The target is the acyl carrier protein from Paenibacillus.

Target sequence: MELSKENIKQLISNVIEVTGEEGADTPLVIGDDVPLDTLGLDSMSFIRLILAIEQAFGIEFADEALMMENFETVNKIVEHVAKVTMVQPSP

Starting antibody Fv, numbered sequentially along each chain: VH: QVQLVQSGAEVKKPGSSVKVSCKASGYTFTESYINWVRQAPGQGLEWMGEIDPENGKTYYNEKFKAKATITADKSTSTAYMELSSLRSEDTAVYYCARVSASGEELDIYWGQGTTVTVSS VL: DIQMTQSPSSLSASVGDRVTITCRASQDILIFLNWYQQKPGKAPKLLIYYADDLSSGVPSRFSGSGSGTDFTFTISSLQPEDIATYFCQQDYIRPLTFGGGTKVEIK

Structure prediction before any mutation:
Amino acid sequence: MELSKENIKQLISNVIEVTGEEGADTPLVIGDDVPLDTLGLDSMSFIRLILAIEQAFGIEFADEALMMENFETVNKIVEHVAKVTMVQPSP
Amino acid sequence: QVQLVQSGAEVKKPGSSVKVSCKASGYTFTESYINWVRQAPGQGLEWMGEIDPENGKTYYNEKFKAKATITADKSTSTAYMELSSLRSEDTAVYYCARVSASGEELDIYWGQGTTVTVSS
Amino acid sequence: DIQMTQSPSSLSASVGDRVTITCRASQDILIFLNWYQQKPGKAPKLLIYYADDLSSGVPSRFSGSGSGTDFTFTISSLQPEDIATYFCQQDYIRPLTFGGGTKVEIK
Repeated sequence: MELSKENIKQLISNVIEVTGEEGADTPLVIGDDVPLDTLGLDSMSFIRLILAIEQAFGIEFADEALMMENFETVNKIVEHVAKVTMVQPSP
Repeated sequence: QVQLVQSGAEVKKPGSSVKVSCKASGYTFTESYINWVRQAPGQGLEWMGEIDPENGKTYYNEKFKAKATITADKSTSTAYMELSSLRSEDTAVYYCARVSASGEELDIYWGQGTTVTVSS
Repeated sequence: DIQMTQSPSSLSASVGDRVTITCRASQDILIFLNWYQQKPGKAPKLLIYYADDLSSGVPSRFSGSGSGTDFTFTISSLQPEDIATYFCQQDYIRPLTFGGGTKVEIK
């Protein structure tokens, strides 16, 4: 998967519960710096999000990087994925 | 010990309704989602929907959105599914299931099922 | 909706045989695939979650593999108590969907 904000937002939308969603593939409108816990991220969905990111990008996060604060927003997630992959995020 | 005990078998006439109960024990009811799944005779499994018992939020399979109403009562640790306007095609076993996660482990515990038979 | 195509629909094998069941998703579900065993008159029982993780108390002869769209369930040495129908199920995107099932019998 190409590293971009749009692709990260799609993974988040698939994992986090959404109210009134029309179809499973309709993404949330997610602000780049909005805390994901305000959108319903909890400990269960956090683990599922980590697994989804690791699988989609073919990476494995170090255990010390697996803290909710490192995955608090879309921007933080993009930063951490870019760091592990050593790839500049696509616009 | 986790238990999901469902209400007994029902025989109903076409056009009537039925409310199936799923009583949970052995865990904190509001910490896990309850799913509803049906299995028609000799058929596979179909997911009908789920509820978060903490806030009552539900998600429905579009196929069953007009047929089923899923609710939960926190005070009795019981989830319910009501089926309306029953037809012979609604004859099936209906299961509730608790889905829980702890760390990277997932567990899914099923109720014993409730047989609903719709006949004239 | 994500369609789950499971094959074969039934199979017959001898005790001690290796049994393989496949499951194909109509779109990418990453690793979010479960395998269930269902014996007649009973509720399904979770055997495998996240494609390859064994549920607690499940014998090690059961295993799963795969990611993306193609998944495999294996019984390494079929036992008499393994007579059942086996289902795959994706839990990535709502609505959650099941494969059509594979009935396993012993010759």

Every structure and binding outcome here comes from prediction, and none has been measured.

Would E to R at VH position 104 be predicted to make binding weaker or stronger than in the starting design?

Result: Stronger, most likely. In CDR-H3, E104 only grazes target I47. R104 forms salt bridges with target E54 and D63 and hydrogen-bonds to the backbone of F61, so a positive charge appears to suit this acidic patch. This variant becomes the template, the design on which further substitutions are made.

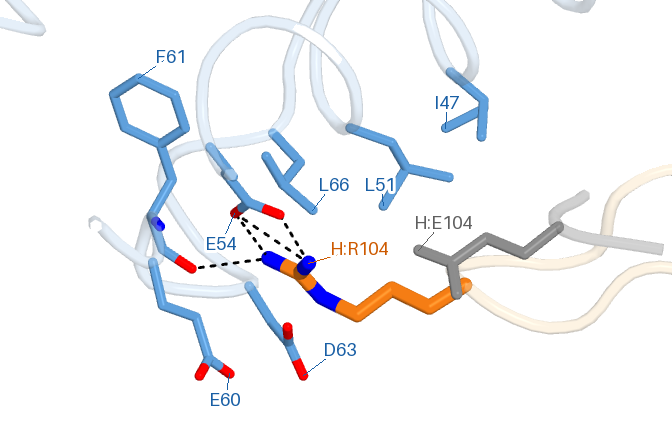
E to R at VH position 104, with the old side chain gray, the new one orange and target residues, including E54, F61 and D63, blue. Throughout, dashed lines are the polar contacts of just the one model drawn; a bond that most other predictions lack is treated as absent in the text.

How does predicted affinity change with Y to M at VL position 50 and D to S at VL position 91?

Result: It falls sharply. In the template, Y50 in CDR-L2 rests against target L51, while D91 in CDR-L3 holds target R48 through a salt bridge and a backbone hydrogen bond. The variant cannot be placed reliably on the target. Losing the charge pair is a plausible cause, though the two substitutions cannot be separated.

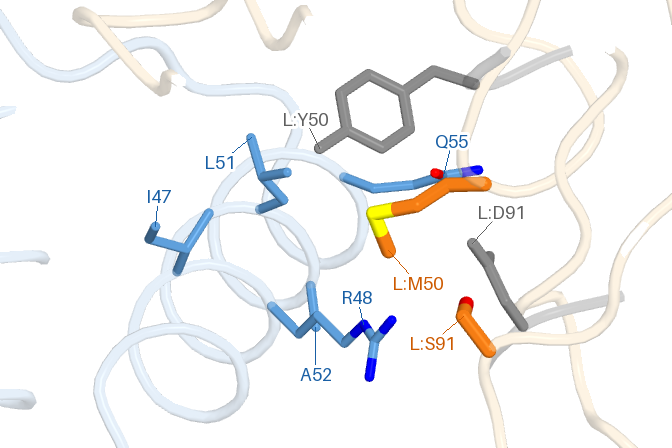
Y to M at VL position 50 and D to S at VL position 91, with target R48 and L51.

Do L to P at VL position 30 and I to V at VL position 31 weaken or strengthen the modelled association?

Result: They weaken it. In CDR-L1, L30 lies against target A52, whereas P30 only brushes Q55. V31 keeps the contact I31 makes with target Q55. The salt bridge from VL D91 to target R48 also disappears, suggesting that changes in this loop can unsettle its neighbor.

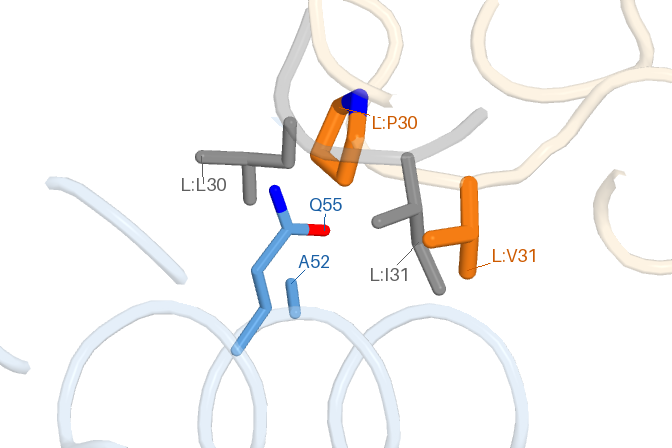
L to P at VL position 30 and I to V at VL position 31, with target A52 and Q55.

Is R to K at VH position 104 predicted to strengthen or weaken binding?

Result: Neither; predicted binding stays about the same. K104 keeps the salt bridge to target E54 and leans on L51, but gives up arginine's bonds to D63 and F61. The shared pairing with E54 seems to matter most. The template keeps R104.

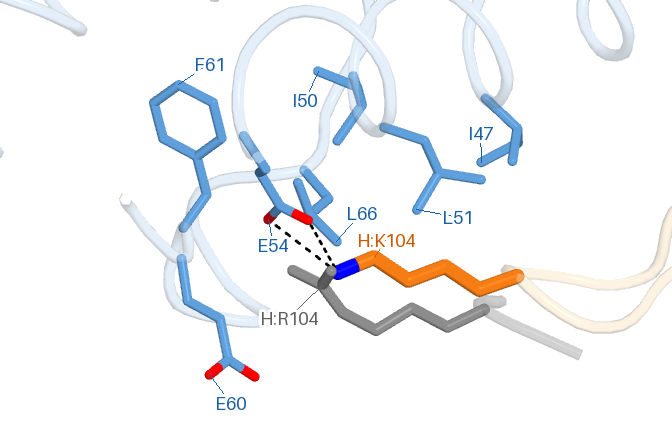
R to K at VH position 104, with target L51, E54 and F61.

In terms of predicted binding, is Y to W at VL position 50 an improvement or a regression?

Result: Neither; it performs on par. Like tyrosine, tryptophan covers target L51, and its larger ring also reaches I47. Either aromatic appears to fit this hydrophobic spot, and the added contact brings no clear gain. Y50 stays.

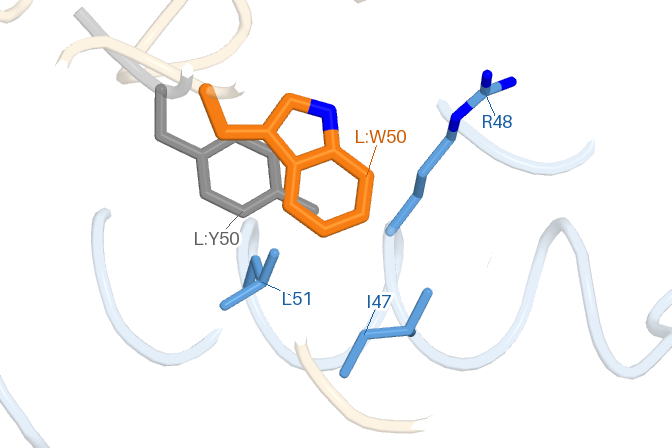
Y to W at VL position 50, with target I47 and L51.

With V to Y at VH position 99 and L to G at VL position 30, is the variant expected to bind worse, or better?

Result: Worse. In the template, VH V99 in CDR-H3 just reaches target M44, and VL L30 sits against A52. No dependable binding arrangement emerges for the variant. Tyrosine may crowd CDR-H3, or glycine may cost CDR-L1 its packing and rigidity.

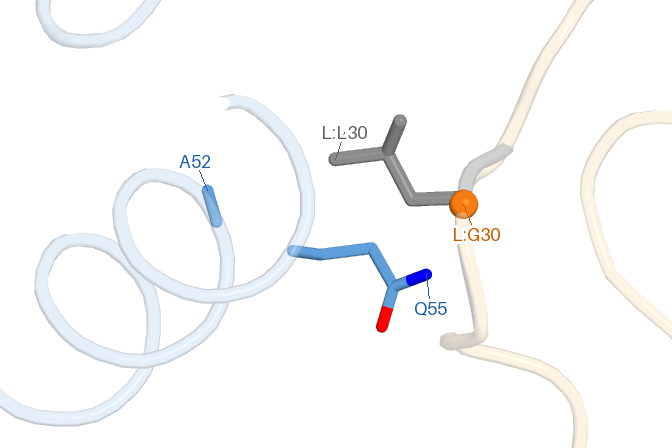
L to G at VL position 30, with the variant laid onto the earlier design's pose beside target A52 and Q55.

Would Y to I at VH position 59 and A to I at VH position 101 make predicted binding weaker or stronger?

Result: Stronger, most likely. In CDR-H2, I59 settles against target E17, which Y59 only skims in the template. In CDR-H3, A101 hardly reaches target M44 and I47, while I101 packs against both and against R48. Filling space along this largely hydrophobic helix face plausibly helps, but neither substitution can claim the gain alone. Both enter the template.

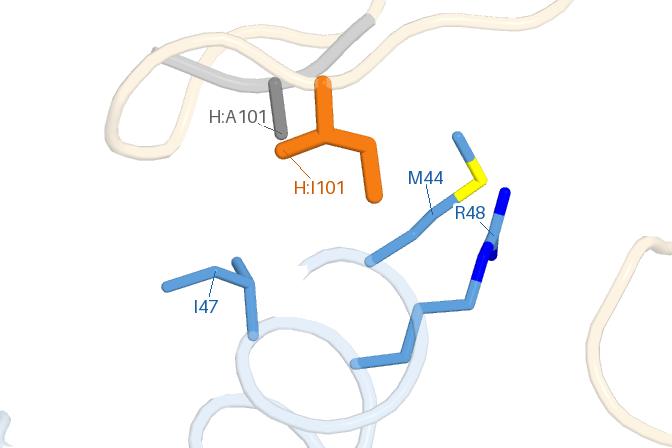
A to I at VH position 101, with target M44, I47 and R48.

What happens to predicted affinity with Y to S at VL position 92?

Result: It drops steeply. Y92 in CDR-L3 both lies against target N14 and hydrogen-bonds to it, whereas S92 makes only glancing contact with N14 and R48. VL I93 also loses target N14 and VL L30 loses Q55, although VL F32 picks up R48. Serine retains a hydroxyl, so the reach and bulk of the ring are probably what count.

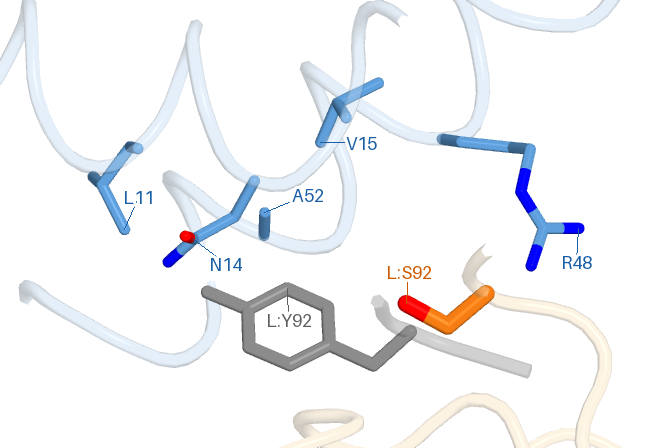
Y to S at VL position 92, with target N14 and R48.

Do Y to F at VH position 33 and R to K at VL position 94 loosen or tighten the modelled association?

Result: They loosen it. In CDR-H1, F33 still rests on target M44 but lacks the hydroxyl with which Y33 bonds to D42. In CDR-L3, R94 lies along target E17, while K94 finds no lasting partner. VH V99 gains contact with target M44, apparently too little to offset these losses.

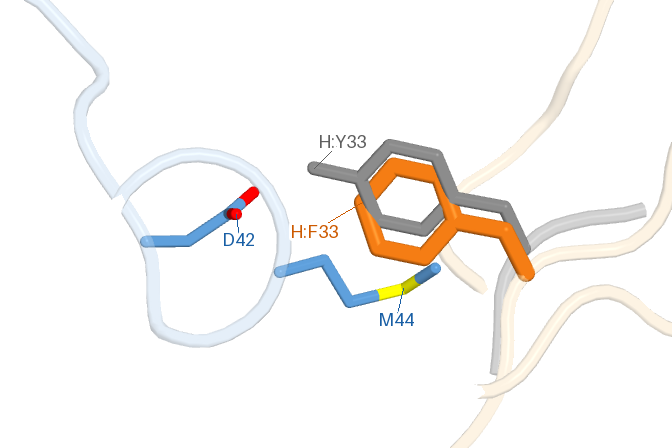
Y to F at VH position 33, with target D42 and M44.

Are K to N at VH position 57 and R to Y at VL position 94 predicted to strengthen or weaken binding?

Result: They are predicted to weaken it. VH K57 in CDR-H2 hydrogen-bonds to the backbone of target E17, and the shorter N57 holds nothing consistently. At VL position 94, tyrosine trades contact with target E17 for a hydrogen bond to R48. Other contacts shift in both directions, but removing two long, positive side chains from beside acidic E17 is a reasonable explanation.

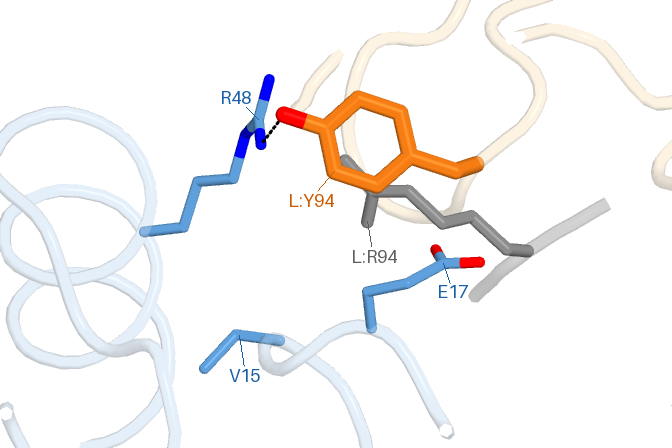
R to Y at VL position 94, with target V15, E17 and R48.

For predicted binding, is F to R at VL position 32 an improvement or a regression?

Result: A large regression. F32 in CDR-L1 sits on target L51 and A52. With arginine, the antibody adopts a different pose, in which R32 touches and hydrogen-bonds to target T38. A positive charge probably fits poorly on the original nonpolar patch, close to target R48.

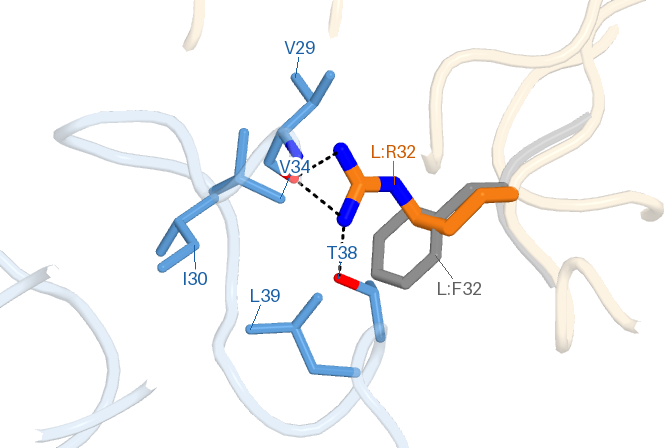
F to R at VL position 32, with the old binder laid onto the new pose near target T38 and L39.

With K to M at VH position 57 and D to G at VL position 91, is the variant expected to bind worse, or better?

Result: Much worse. Methionine cannot donate the side-chain hydrogen bond that VH K57 makes to the backbone of target E17, and glycine cannot replace the salt bridge from VL D91 to R48. The prediction settles on no reliable pose. This echoes the earlier loss of D91, though again a second substitution clouds the cause.

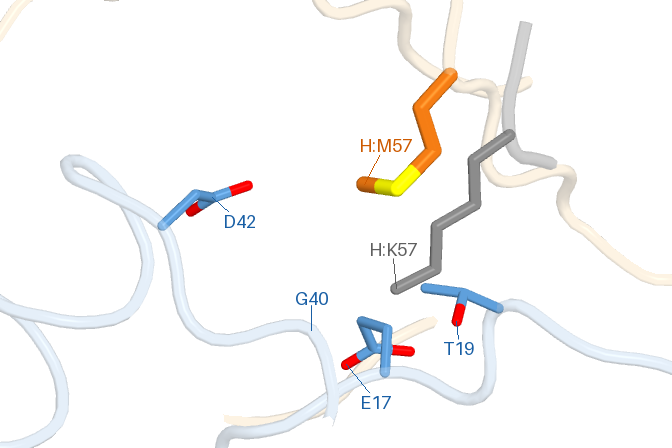
K to M at VH position 57, with target E17 and D42.

Would D to H at VH position 52 and S to Y at VH position 100 make predicted binding weaker or stronger?

Result: Stronger, most likely. D52 in CDR-H2 puts a negative charge near target D42, while H52 touches that residue lightly without the like charge. In CDR-H3, Y100 only grazes target M44, as S100 does, so the contacts reveal no benefit there. Relief of repulsion is the likelier explanation, though it is not tested alone. Both substitutions join the template.

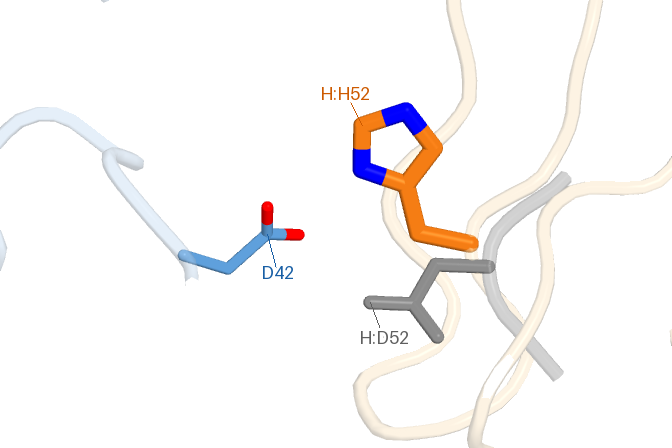
D to H at VH position 52, with target D42.

How does predicted affinity respond to Y to G at VH position 100 and R to G at VH position 104?

Result: It falls a long way. The variant gives up the light touch of Y100 on target M44 and the salt bridge from R104 to E54, and its position on the target becomes uncertain. Besides removing the charge pair, two glycines may leave CDR-H3 too flexible.

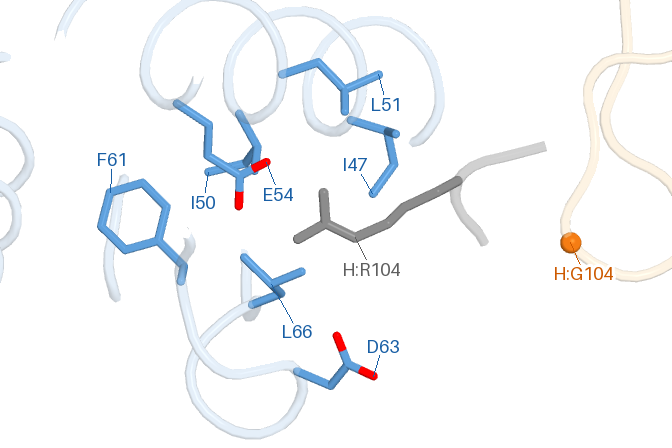
R to G at VH position 104, with the variant laid onto the earlier design's pose beside target E54 and D63.

Do I to A at VH position 101 and Y to Q at VL position 92 weaken or strengthen the modelled association?

Result: They weaken it greatly. VH A101 keeps target M44 but loses I47 and R48. VL Q92 makes a backbone hydrogen bond with target R48 in place of tyrosine's hold on N14. VL I93 also lets go of target N14, and VL R94 of V15. Both substitutions may contribute, and the loss at N14 resembles that seen with serine.

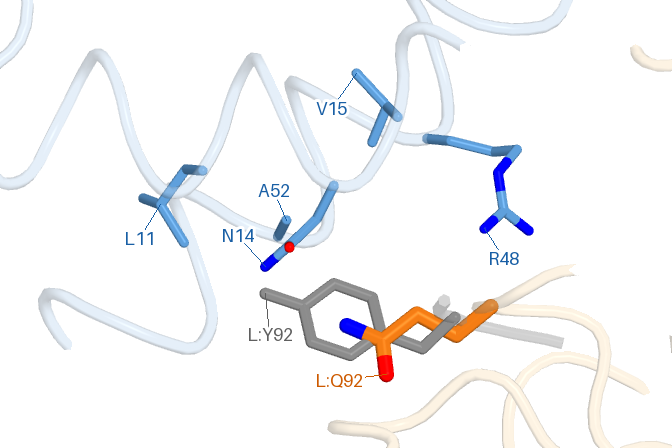
Y to Q at VL position 92, with target N14, V15 and R48.

The best design overall is the template from round 13. It carries D to H at position 52, Y to I at 59, S to Y at 100, A to I at 101 and E to R at 104, all in VH. Its interface is confidently modelled, and it is predicted to bind far better than the starting design.

Final sequence: VH: QVQLVQSGAEVKKPGSSVKVSCKASGYTFTESYINWVRQAPGQGLEWMGEIHPENGKTIYNEKFKAKATITADKSTSTAYMELSSLRSEDTAVYYCARVYISGRELDIYWGQGTTVTVSS VL: DIQMTQSPSSLSASVGDRVTITCRASQDILIFLNWYQQKPGKAPKLLIYYADDLSSGVPSRFSGSGSGTDFTFTISSLQPEDIATYFCQQDYIRPLTFGGGTKVEIK

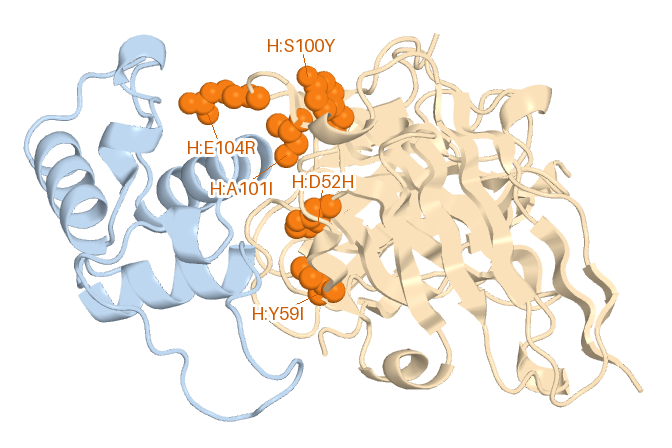
The whole final complex, with the target pale blue, the binder pale orange and the side chains that differ from the start as orange spheres.

The predictions favor a binder that covers the target's helical surface at M44, I47, L51 and A52 with hydrophobic side chains: isoleucine at VH 101, leucine at VL 30, phenylalanine at VL 32, and tyrosine or tryptophan at VL 50. Around that patch they favor complementary charges, with arginine or lysine at VH 104 for target E54, and aspartate at VL 91 for target R48.

Tyrosine at VL 92, holding target N14, has direct support from a single substitution. Evidence from paired substitutions favors tyrosine at VH 33 for target D42, and lysine at VH 57, isoleucine at VH 59 and arginine at VL 94 around target V15 and E17. The predictions argue against acidic side chains facing target D42 or E54, arginine at VL 32, and shortening the side chains that anchor the binder to N14, R48 and E54.